# Fitting a minibinder to the Ig-like domain of a cytochrome c biogenesis protein

How can a helical binder grip a site made largely of loops? This one presents methionine, proline and leucine side chains among exposed backbone groups and an arginine, so a partner has to cover nonpolar surface while accommodating polar atoms. The target is the cytochrome c-type biogenesis protein H Ig-like domain-containing protein from Betaproteobacteria.

Target sequence: MRGSDKAAANAAVTGTVALGALAGKAPAPRDTVFIFARAVQGPRMPLAVLKRQGRDLPVTFTLDDTLALSPANRLSAHSEVMLEARISPGGTAMPHAGDLFGQAGPVALGSSDVWIVIDRTAP

Starting minibinder, 75 residues: QRRRRRRSAEEAAAELARELAELEFILEVLEDLYEYYLRNGPEGNEEELRQYRRQLRALRRRYRRARRAYRRLRR

Computed backbone of the complex, before any changes:
Amino acid sequence: MRGSDKAAANAAVTGTVALGALAGKAPAPRDTVFIFARAVQGPRMPLAVLKRQGRDLPVTFTLDDTLALSPANRLSAHSEVMLEARISPGGTAMPHAGDLFGQAGPVALGSSDVWIVIDRTAP
Amino acid sequence: QRRRRRRSAEEAAAELARELAELEFILEVLEDLYEYYLRNGPEGNEEELRQYRRQLRALRRRYRRARRAYRRLRR
């Protein structure tokens, strides 16, 4: 019949990160793939983050409050988020010019089958 | 109502180990991003940077407490 509010309040975004057309560029198998959620407007610090490896691509992900960087600014406090995947050869979250990345959004919390296509290089 | 205290301590230690791994990852990400924004952020972002520093300080304290608790259980 009717689902409970607690069960229905699982505010997550589920999707897949894949490589797009990068004209001969590709991550190494051990390169880190960071997957971020950010507010559509406001601070640049991510709301949530997880990581994968280049060998995992194309790879599924779920971002939710268990992956939040701050308890005070949870993913579930936002109706929409921006998503980004970034390849880091050095394995750190520090942005570098030339990093491969892709973005998706705005997407609503609760969305599934979201695709983040890595098809750009950072300036 | 009968429980083995050794099993309960093992469960607590496992939970702390997961928390420590999570906190290590979060701290690595936040420290990298804080350093990046400190060097590359727009002028007038002092309030945002202060907020990040408070978050980092709180997370470092939480990490140290969890690590101490974990070491006591592992002995």
């Amino acid at each position: 019949m009717r689902g409970s509010d607690k069960a229905a309040a699982n505010a997550a975004v589920t999707g897949t990160v894949a490589l797009g057309a990068l004209a001969g560029k590709a991550p190494a198998p051990r390169d880190t793939v960071f997957i971020f959620a950010r507010a559509v407007q406001g601070p640049r610090m991510p709301l949530a983050v997880l990581k994968r490896q280049g060998r995992d691509l194309p790879v599924t992900f779920t971002l939710d409050d268990t992956l939040a960087l701050s308890p005070a600014n949870r993913l579930s406090a936002h109706s929409e988020v921006m998503l980004e995947a970034r390849i880091s050869p050095g394995g750190t979250a520090m942005p570098h010019a030339g990093d491969l990345f892709g973005q998706a959004g705005p997407v609503a919390l609760g969305s599934s089958d979201v695709w983040i296509v890595i098809d750009r290089t950072a300036p | 109502q009968r429980r083995r205290r050794r099993r309960s301590a093992e469960e607590a230690a496992a939970e702390l180990a997961r928390e420590l791994a999570e906190l290590e990852f979060i701290l690595e990400v936040l420290e990298d991003l804080y350093e990046y924004y400190l060097r590359n952020g727009p002028e007038g972002n002092e309030e945002e940077l202060r907020q990040y520093r408070r978050q980092l300080r709180a997370l470092r304290r939480r990490y140290r407490r969890a690590r101490r608790a974990y070491r006591r259980l592992r002995r």

The binder meets the target with its first helix, its second helix and the loop between them. All structures and changes in binding described here are computed predictions, with no laboratory measurement behind them. Each candidate is made from the current lead, initially the starting design, and compared with it.

## Candidate 1

Binder Leu33 rests against target Met45, Pro46 and Pro95, while binder Tyr52 touches Met45 and hydrogen-bonds to its backbone. What does L33Y/Y52D do?

Result: It is predicted to impair binding severely, and no reliable pose emerges. A bulkier residue at 33 or a charge beside the methionine could be responsible.

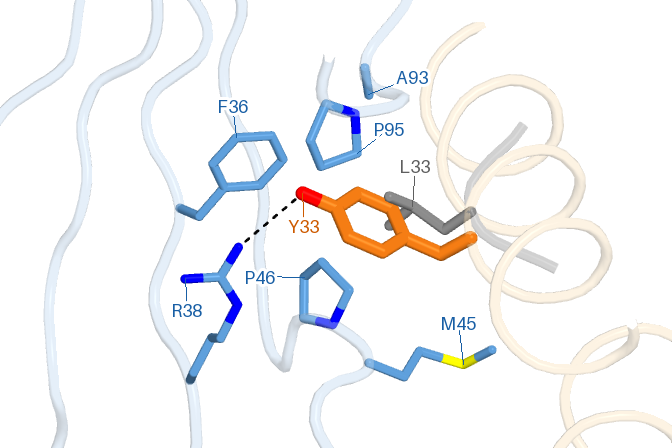
L33Y near target Met45, Pro46 and Pro95, with the old side chain gray, the new one orange and target residues blue. Each close-up shows one of several predicted models, with close polar atoms joined by dashes; some don't hold up in repeat predictions, and the text doesn't count them.

## Candidate 2

Binder Leu30 contacts target Met45 and Leu69, and binder Tyr36 covers target Met94 and Pro95. Binder Glu48 touches target Pro43 and hydrogen-bonds to the Arg44 backbone. How does L30Y/Y36W/E48W fare?

Result: The modelled interface deteriorates. Tyr30 and Trp36 gain hydrogen bonds to the target backbone at Pro46 and Pro95, but those from binder positions 48 and 52 disappear. The gains apparently do not repay the disruption.

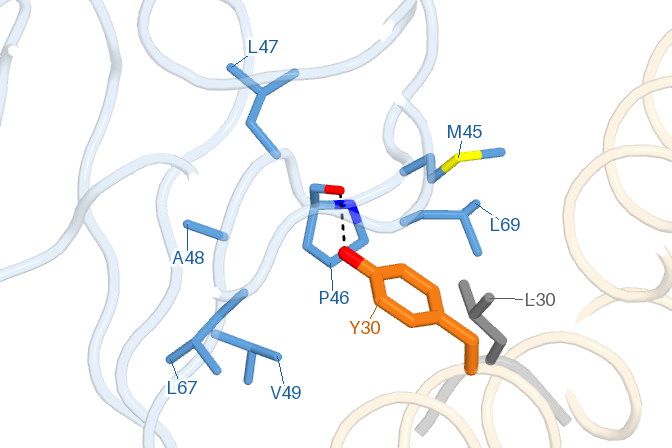
L30Y beside target Met45, Pro46 and Leu69.

## Candidate 3

Binder Phe25 lies on target strand residues Phe34, Val49, Leu50 and Lys51. Binder Asp32 and Tyr37 hydrogen-bond to the target backbone at Ala93 and Arg44, respectively. What follows from F25M/D32I/Y37E?

Result: The candidate is far inferior by the score and cannot be placed with confidence. Removing aromatic surface along with the aspartate's polar group may loosen much of the first helix.

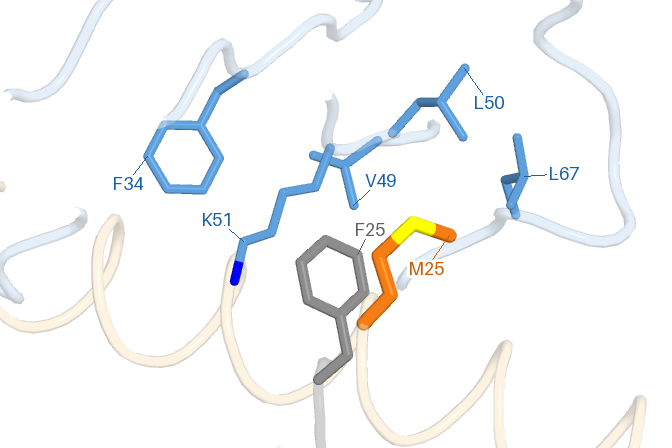
F25M against target Phe34, Val49, Leu50 and Lys51.

## Candidate 4

Binder Asp32 meets target Ala93 and Met94, binder Tyr36 covers Met94 and Pro95, and binder Arg39 grazes Met94. What is the effect of D32N/Y36E/R39V?

Result: It is expected to hurt. Asn32 keeps its packing but loses the backbone hydrogen bond, and Val39 makes no lasting contact. Glu36 still touches target Pro95 but trades Met94 for a salt bridge to Arg44, which seems insufficient compensation.

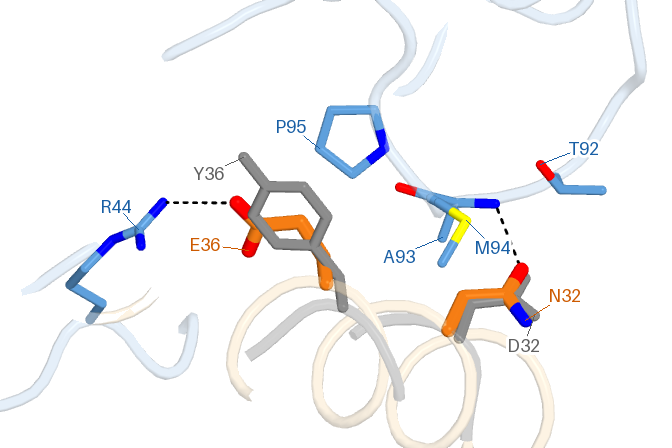
D32N/Y36E with target Arg44, Ala93, Met94 and Pro95.

## Candidate 5

Binder Leu30 touches target Met45 and Leu69, while binder Glu48 and Tyr52 hydrogen-bond to the target backbone at Arg44 and Met45. How does L30M/E48A/Y52F compare?

Result: The combination is computed to be unfavorable. Met30 and Phe52 preserve their predecessors' packing, but Ala48 falls out of contact and neither backbone bond survives. Weaker anchoring to this target loop is a plausible cause.

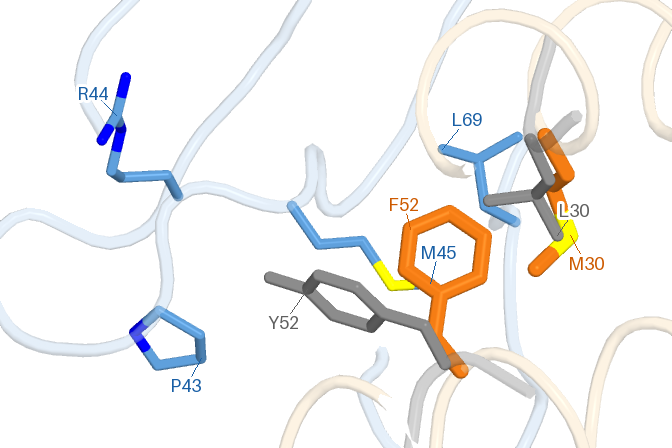
L30M/Y52F around target Met45 and Leu69.

## Candidate 6

Binder Asp32 and Tyr52 hydrogen-bond to the target backbone at Ala93 and Met45, and Gly41 in the binder's loop brushes target Arg44. What happens with D32L/G41Q/Y52I?

Result: Predicted binding is greatly impaired, with no dependable pose. Leucine cannot reproduce the aspartate's hydrogen bond, and replacing glycine may strain the loop, but neither effect is isolated.

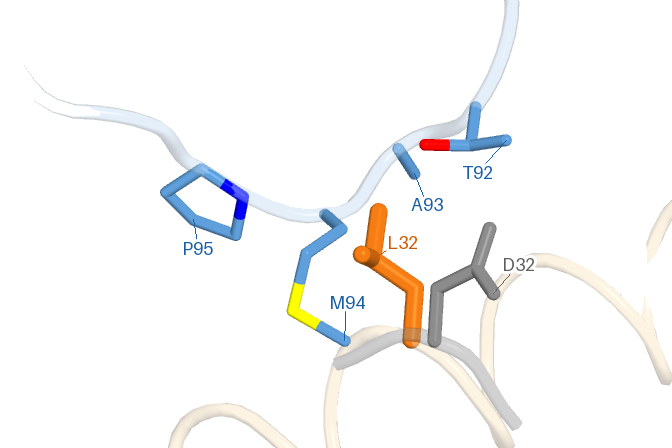
D32L, laid onto the earlier design's pose, near target Thr92, Ala93 and Met94.

## Candidate 7

Binder Leu33 sits among target Met45, Pro46 and Pro95, whereas binder Glu22 and Leu59 only skim target Thr66 and Leu69. What does E22N/L33A/L59F yield?

Result: It is expected to hurt badly, and the binder's placement becomes uncertain. Alanine may leave a gap in the middle of the interface, although the peripheral substitutions could contribute.

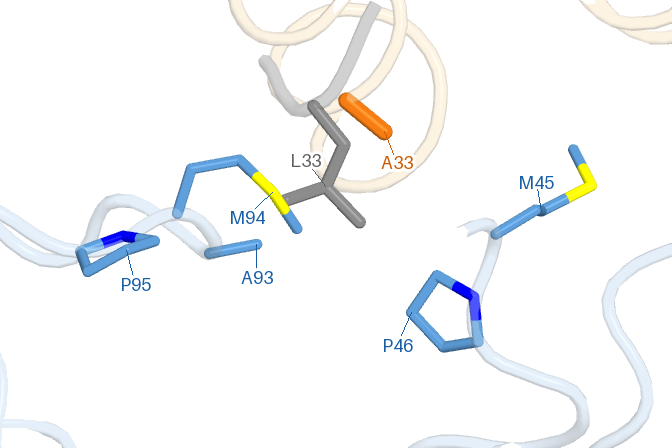
L33A among target Met45, Pro46 and Pro95.

## Candidate 8

Binder Leu33 and Tyr52 both contact target Met45, from different helices. How does the design respond to L33F/Y52E?

Result: This candidate is inferior by the score. Phe33 additionally reaches target Phe36 and Ala93, and Glu52 still touches Met45, but binder positions 48 and 52 lose their hydrogen bonds to the target backbone. The ring's wider reach may come at the expense of the neighboring fit.

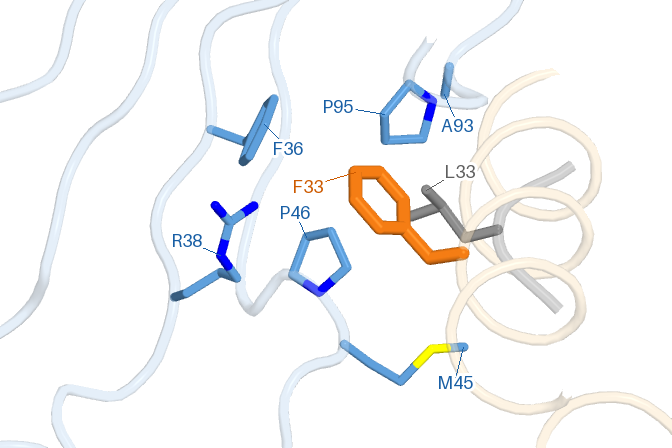
L33F with target Phe36, Met45, Pro46, Ala93 and Pro95.

## Candidate 9

Binder Phe25 covers the target's strands around Val49, while binder Glu48 and Tyr52 engage its backbone at Arg44 and Met45. What comes of F25Y/E48D/Y52L?

Result: The set is computed to be highly unfavorable and gives no trustworthy pose. Burying a new hydroxyl against the strands might be costly, but the cause cannot be assigned to one substitution.

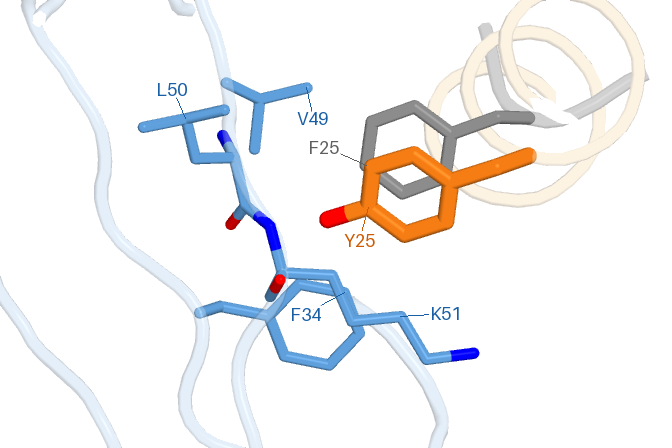
F25Y beside target Phe34, Val49, Leu50 and Lys51.

## Candidate 10

Binder Asp32 and Glu48 hydrogen-bond to the target backbone at Ala93 and Arg44, and binder Leu33 touches target Met45, Pro46 and Pro95. What does D32A/L33E/E48K do?

Result: A large impairment of binding is predicted, without a convincing pose. In the lead's arrangement, Glu33 would face nonpolar side chains and Lys48 would approach the target's positive Arg44, both probable liabilities.

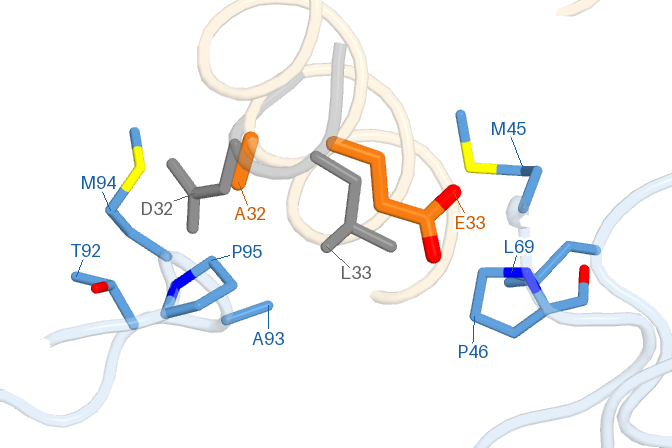
L33E/D32A, laid onto the earlier design's pose, near target Met45, Pro46, Ala93 and Pro95.

## Candidate 11

Binder Glu19 has no persistent target contact, while binder Tyr52 touches target Met45 and hydrogen-bonds to its backbone. How does E19D/Y52I fare?

Result: It is predicted to improve binding and becomes the current lead. Ile52 packs against Met45 without the hydrogen bond, and Asp19 stays out of contact. Binder Gln55 gains a hydrogen bond to the target's Leu69 backbone, binder Asp32 reaches target Thr92, and binder Leu33 leaves target Pro95.

The compact isoleucine may let the helices settle differently, though Asp19 could also matter. Since Y52I appears in candidate 6 too, its companions there probably account for that loss.

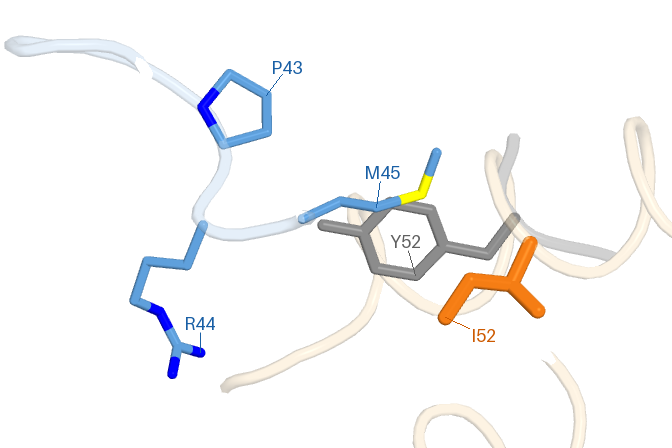
Y52I next to target Pro43, Arg44 and Met45.

## Candidate 12

Arg3 and Arg5, near the binder's amino terminus, make no sustained contact with the target. What is the effect of R3D/R5T?

Result: Predicted binding is essentially unchanged, so the current lead stays. The new residues also lie clear of the target, presumably too far away for their charge to matter much.

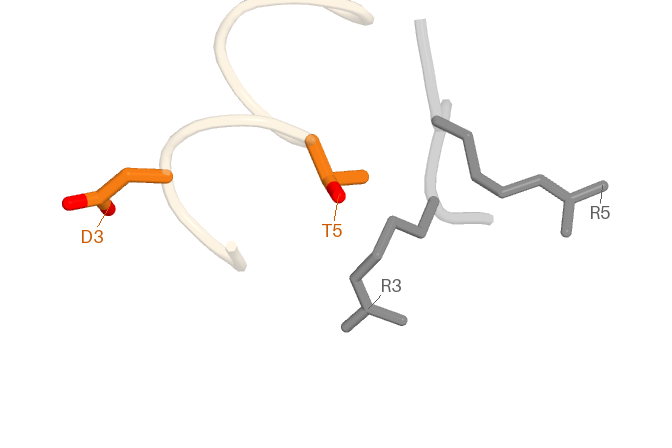
R3D/R5T, with the old binder laid onto the new pose and no target residue close enough to draw.

## Candidate 13

In the current lead, Leu30 touches target Leu69 and Leu33 touches target Pro46. Binder Asp32 meets target Thr92 and hydrogen-bonds to the Ala93 backbone. What follows from L30I/D32G/L33Q?

Result: The modelled interface deteriorates sharply, leaving no well-defined pose. Glycine removes the bonding side chain and may destabilize the helix, while glutamine brings polarity to a nonpolar patch.

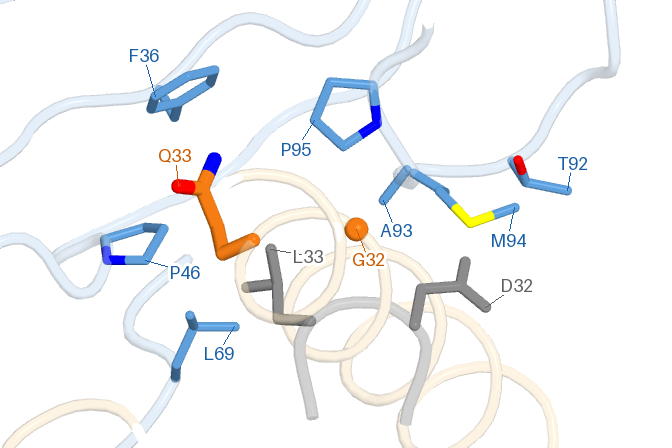
L33Q/D32G near target Pro46, Thr92 and Ala93.

## Candidate 14

Binder Ile26 and Val29 both lean on target Leu69, and the valine also meets target Ala93. How does I26D/V29F compare?

Result: It is much inferior by the score, and its position on the target is unresolved. A carboxylate against leucine, an oversized ring in the valine's space, or both could explain this.

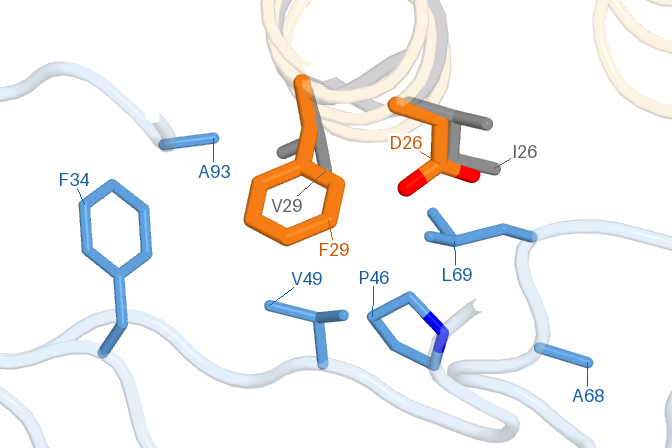
V29F/I26D with target Val49, Leu69 and Ala93.

## Candidate 15

Binder Leu33 contacts target Pro46. Binder Gln55 touches target Leu69 and Ser70, hydrogen-bonding to the former's backbone, and binder Leu59 grazes Leu69. What happens with L33A/Q55I/L59I?

Result: These substitutions are expected to hurt greatly. Ala33 touches target Met94 instead, Ile55 keeps only Ser70, and Ile59 remains marginal. Binder Asp32 gains a bond to the Met94 backbone but leaves Thr92, and binder Leu30 and Glu35 lose their packing on target Leu69 and Met94. The pattern suggests a first helix shifted into a poorer fit.

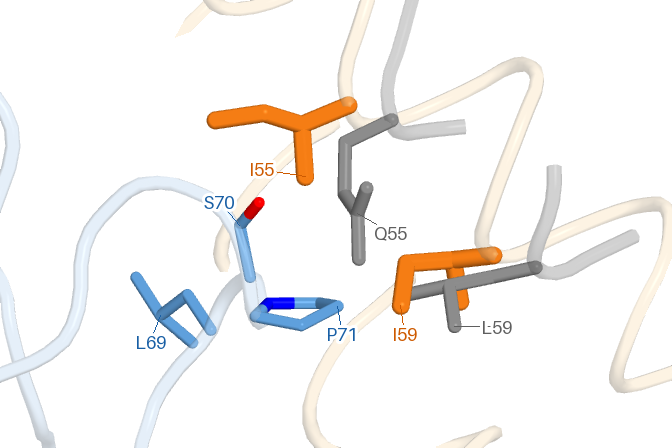
Q55I/L59I beside target Leu69, Ser70 and Pro71.

## Candidate 16

Binder Phe25 lies on target Val49, Leu50 and Lys51, while binder Glu48 holds target Arg44 by a salt bridge and a backbone hydrogen bond. What does F25Y/E48W yield?

Result: The pair is computed to be strongly unfavorable, with no credible pose. Tryptophan cannot form the salt bridge, and the tyrosine hydroxyl may again suit the strands poorly.

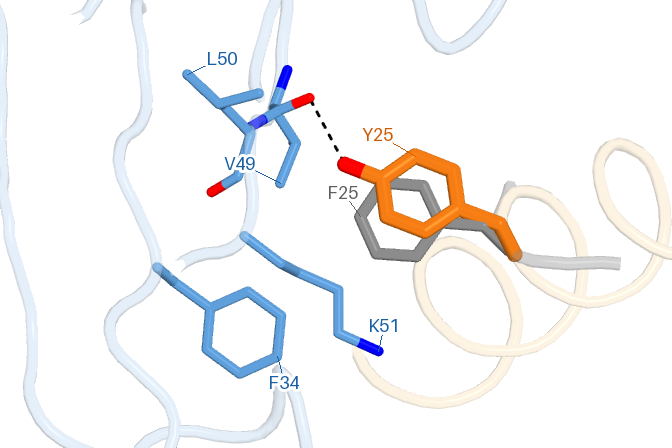
F25Y facing target Phe34, Val49, Leu50 and Lys51.

## Candidate 17

Binder Asp32 and Gln55 hydrogen-bond to the target backbone at Ala93 and Leu69, respectively. What comes of D32W/Q55L?

Result: It is predicted to impair binding heavily, and no reliable arrangement is found. Tryptophan may be too large for the aspartate's place beside the target loop, and the leucine side chain offers no hydrogen bond.

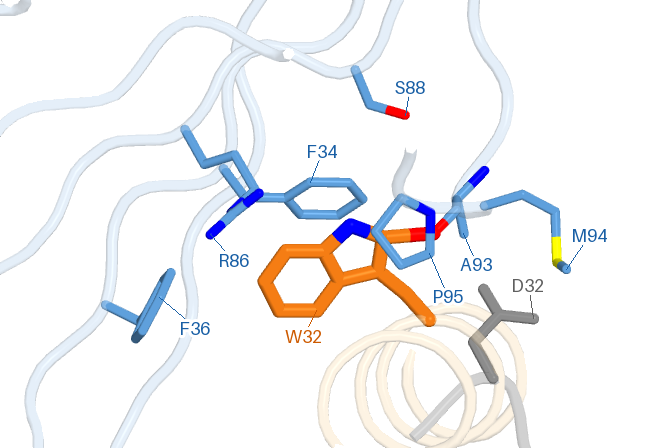
D32W among target Phe34, Phe36, Arg86, Ala93 and Met94.

## Candidate 18

Binder Val29 touches target Leu69 and Ala93, binder Ile52 touches target Met45, and binder Gln55 meets target Leu69 and Ser70. How does V29W/I52V/Q55N fare?

Result: By the score it is far inferior, and the pose is uncertain. Crowding by tryptophan is a reasonable suspect, though the shortened side chains on the second helix may share responsibility.

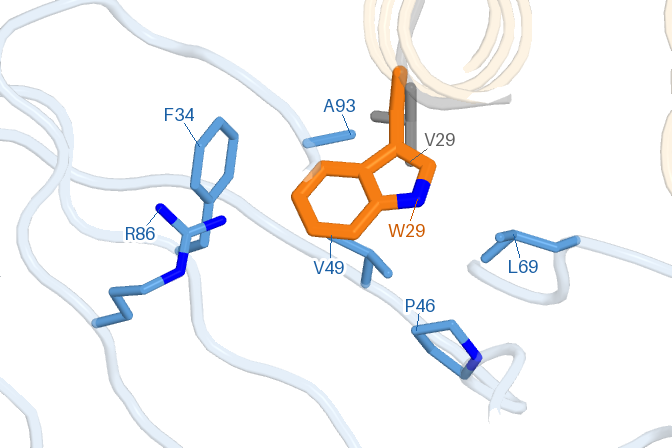
V29W near target Phe34, Val49, Leu69 and Ala93.

## Candidate 19

Binder Arg2 has no stable target contact. Binder Glu48 pairs with the side chain and backbone of target Arg44, and binder Gln55 hydrogen-bonds to the target's Leu69 backbone. What does R2Y/E48D/Q55T do?

Result: The modelled interface improves, making this the current lead. Asp48 keeps both interactions with Arg44 and also packs against it. Thr55 gives up Leu69 for target Met45, which binder Gln51 now touches as well. Binder Val29 loses Leu69, and Tyr2 stays out of contact.

Shorter side chains may draw the second helix closer to the target loop, although no substitution is tested alone. E48D also occurs in candidate 9, so its company evidently matters.

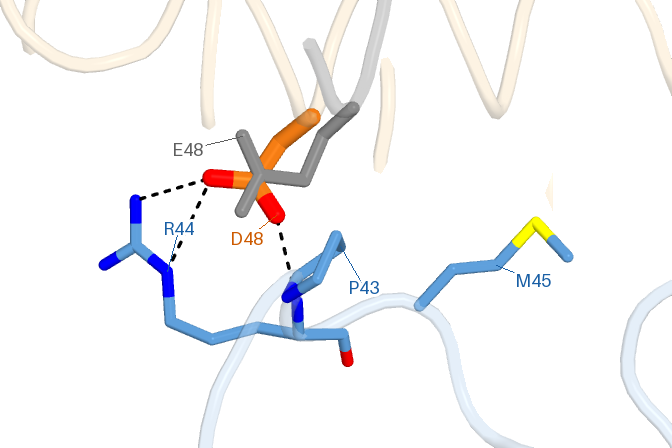
E48D beside target Pro43, Arg44 and Met45.

## The resulting design

Candidate 19 is the best design overall. It carries R2Y/E19D/E48D/Y52I/Q55T, is far superior to the start by the score, and has a confidently predicted interface.

Final sequence: QYRRRRRSAEEAAAELARDLAELEFILEVLEDLYEYYLRNGPEGNEEDLRQIRRTLRALRRRYRRARRAYRRLRR

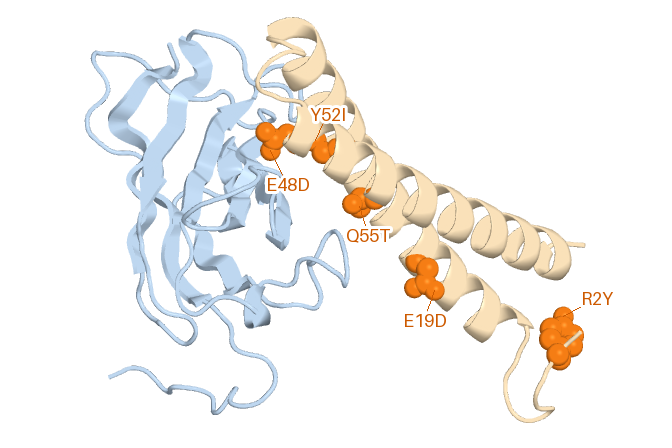
The whole final complex, with the target pale blue, the binder pale orange and side chains that differ from the start as orange spheres.

## What this target wants from a binder

Because substitutions always come in groups here, preferences at single positions are inferences.

On the first helix, the predictions favor keeping the original nonpolar face: Phe25 on the target's strands, Ile26 and Leu30 on target Leu69, Val29 on target Ala93, Leu33 on target Pro46, and Tyr36 on target Met94 and Pro95. Binder Tyr37 rests on target Arg44, and binder Asp32 supplies a hydrogen bond to the target's Ala93 backbone. Every candidate replacing Asp32 or Leu33 is computed to be unfavorable, even with a similar residue such as asparagine at 32.

On the second helix, the predictions favor compact side chains around the target's Arg44 and Met45: an acid at 48 for the arginine, with isoleucine at 52 and threonine at 55 against the methionine. The original hydrogen bond from position 52 is dispensable, as is the one acquired at 55, and new hydrogen bonds elsewhere do not guarantee a better design.

The predictions argue against large rings at binder positions 29 and 32, charged or polar replacements at 26 and 33, alanine at 33, replacement of Phe25, and loss of the negative charge at 48.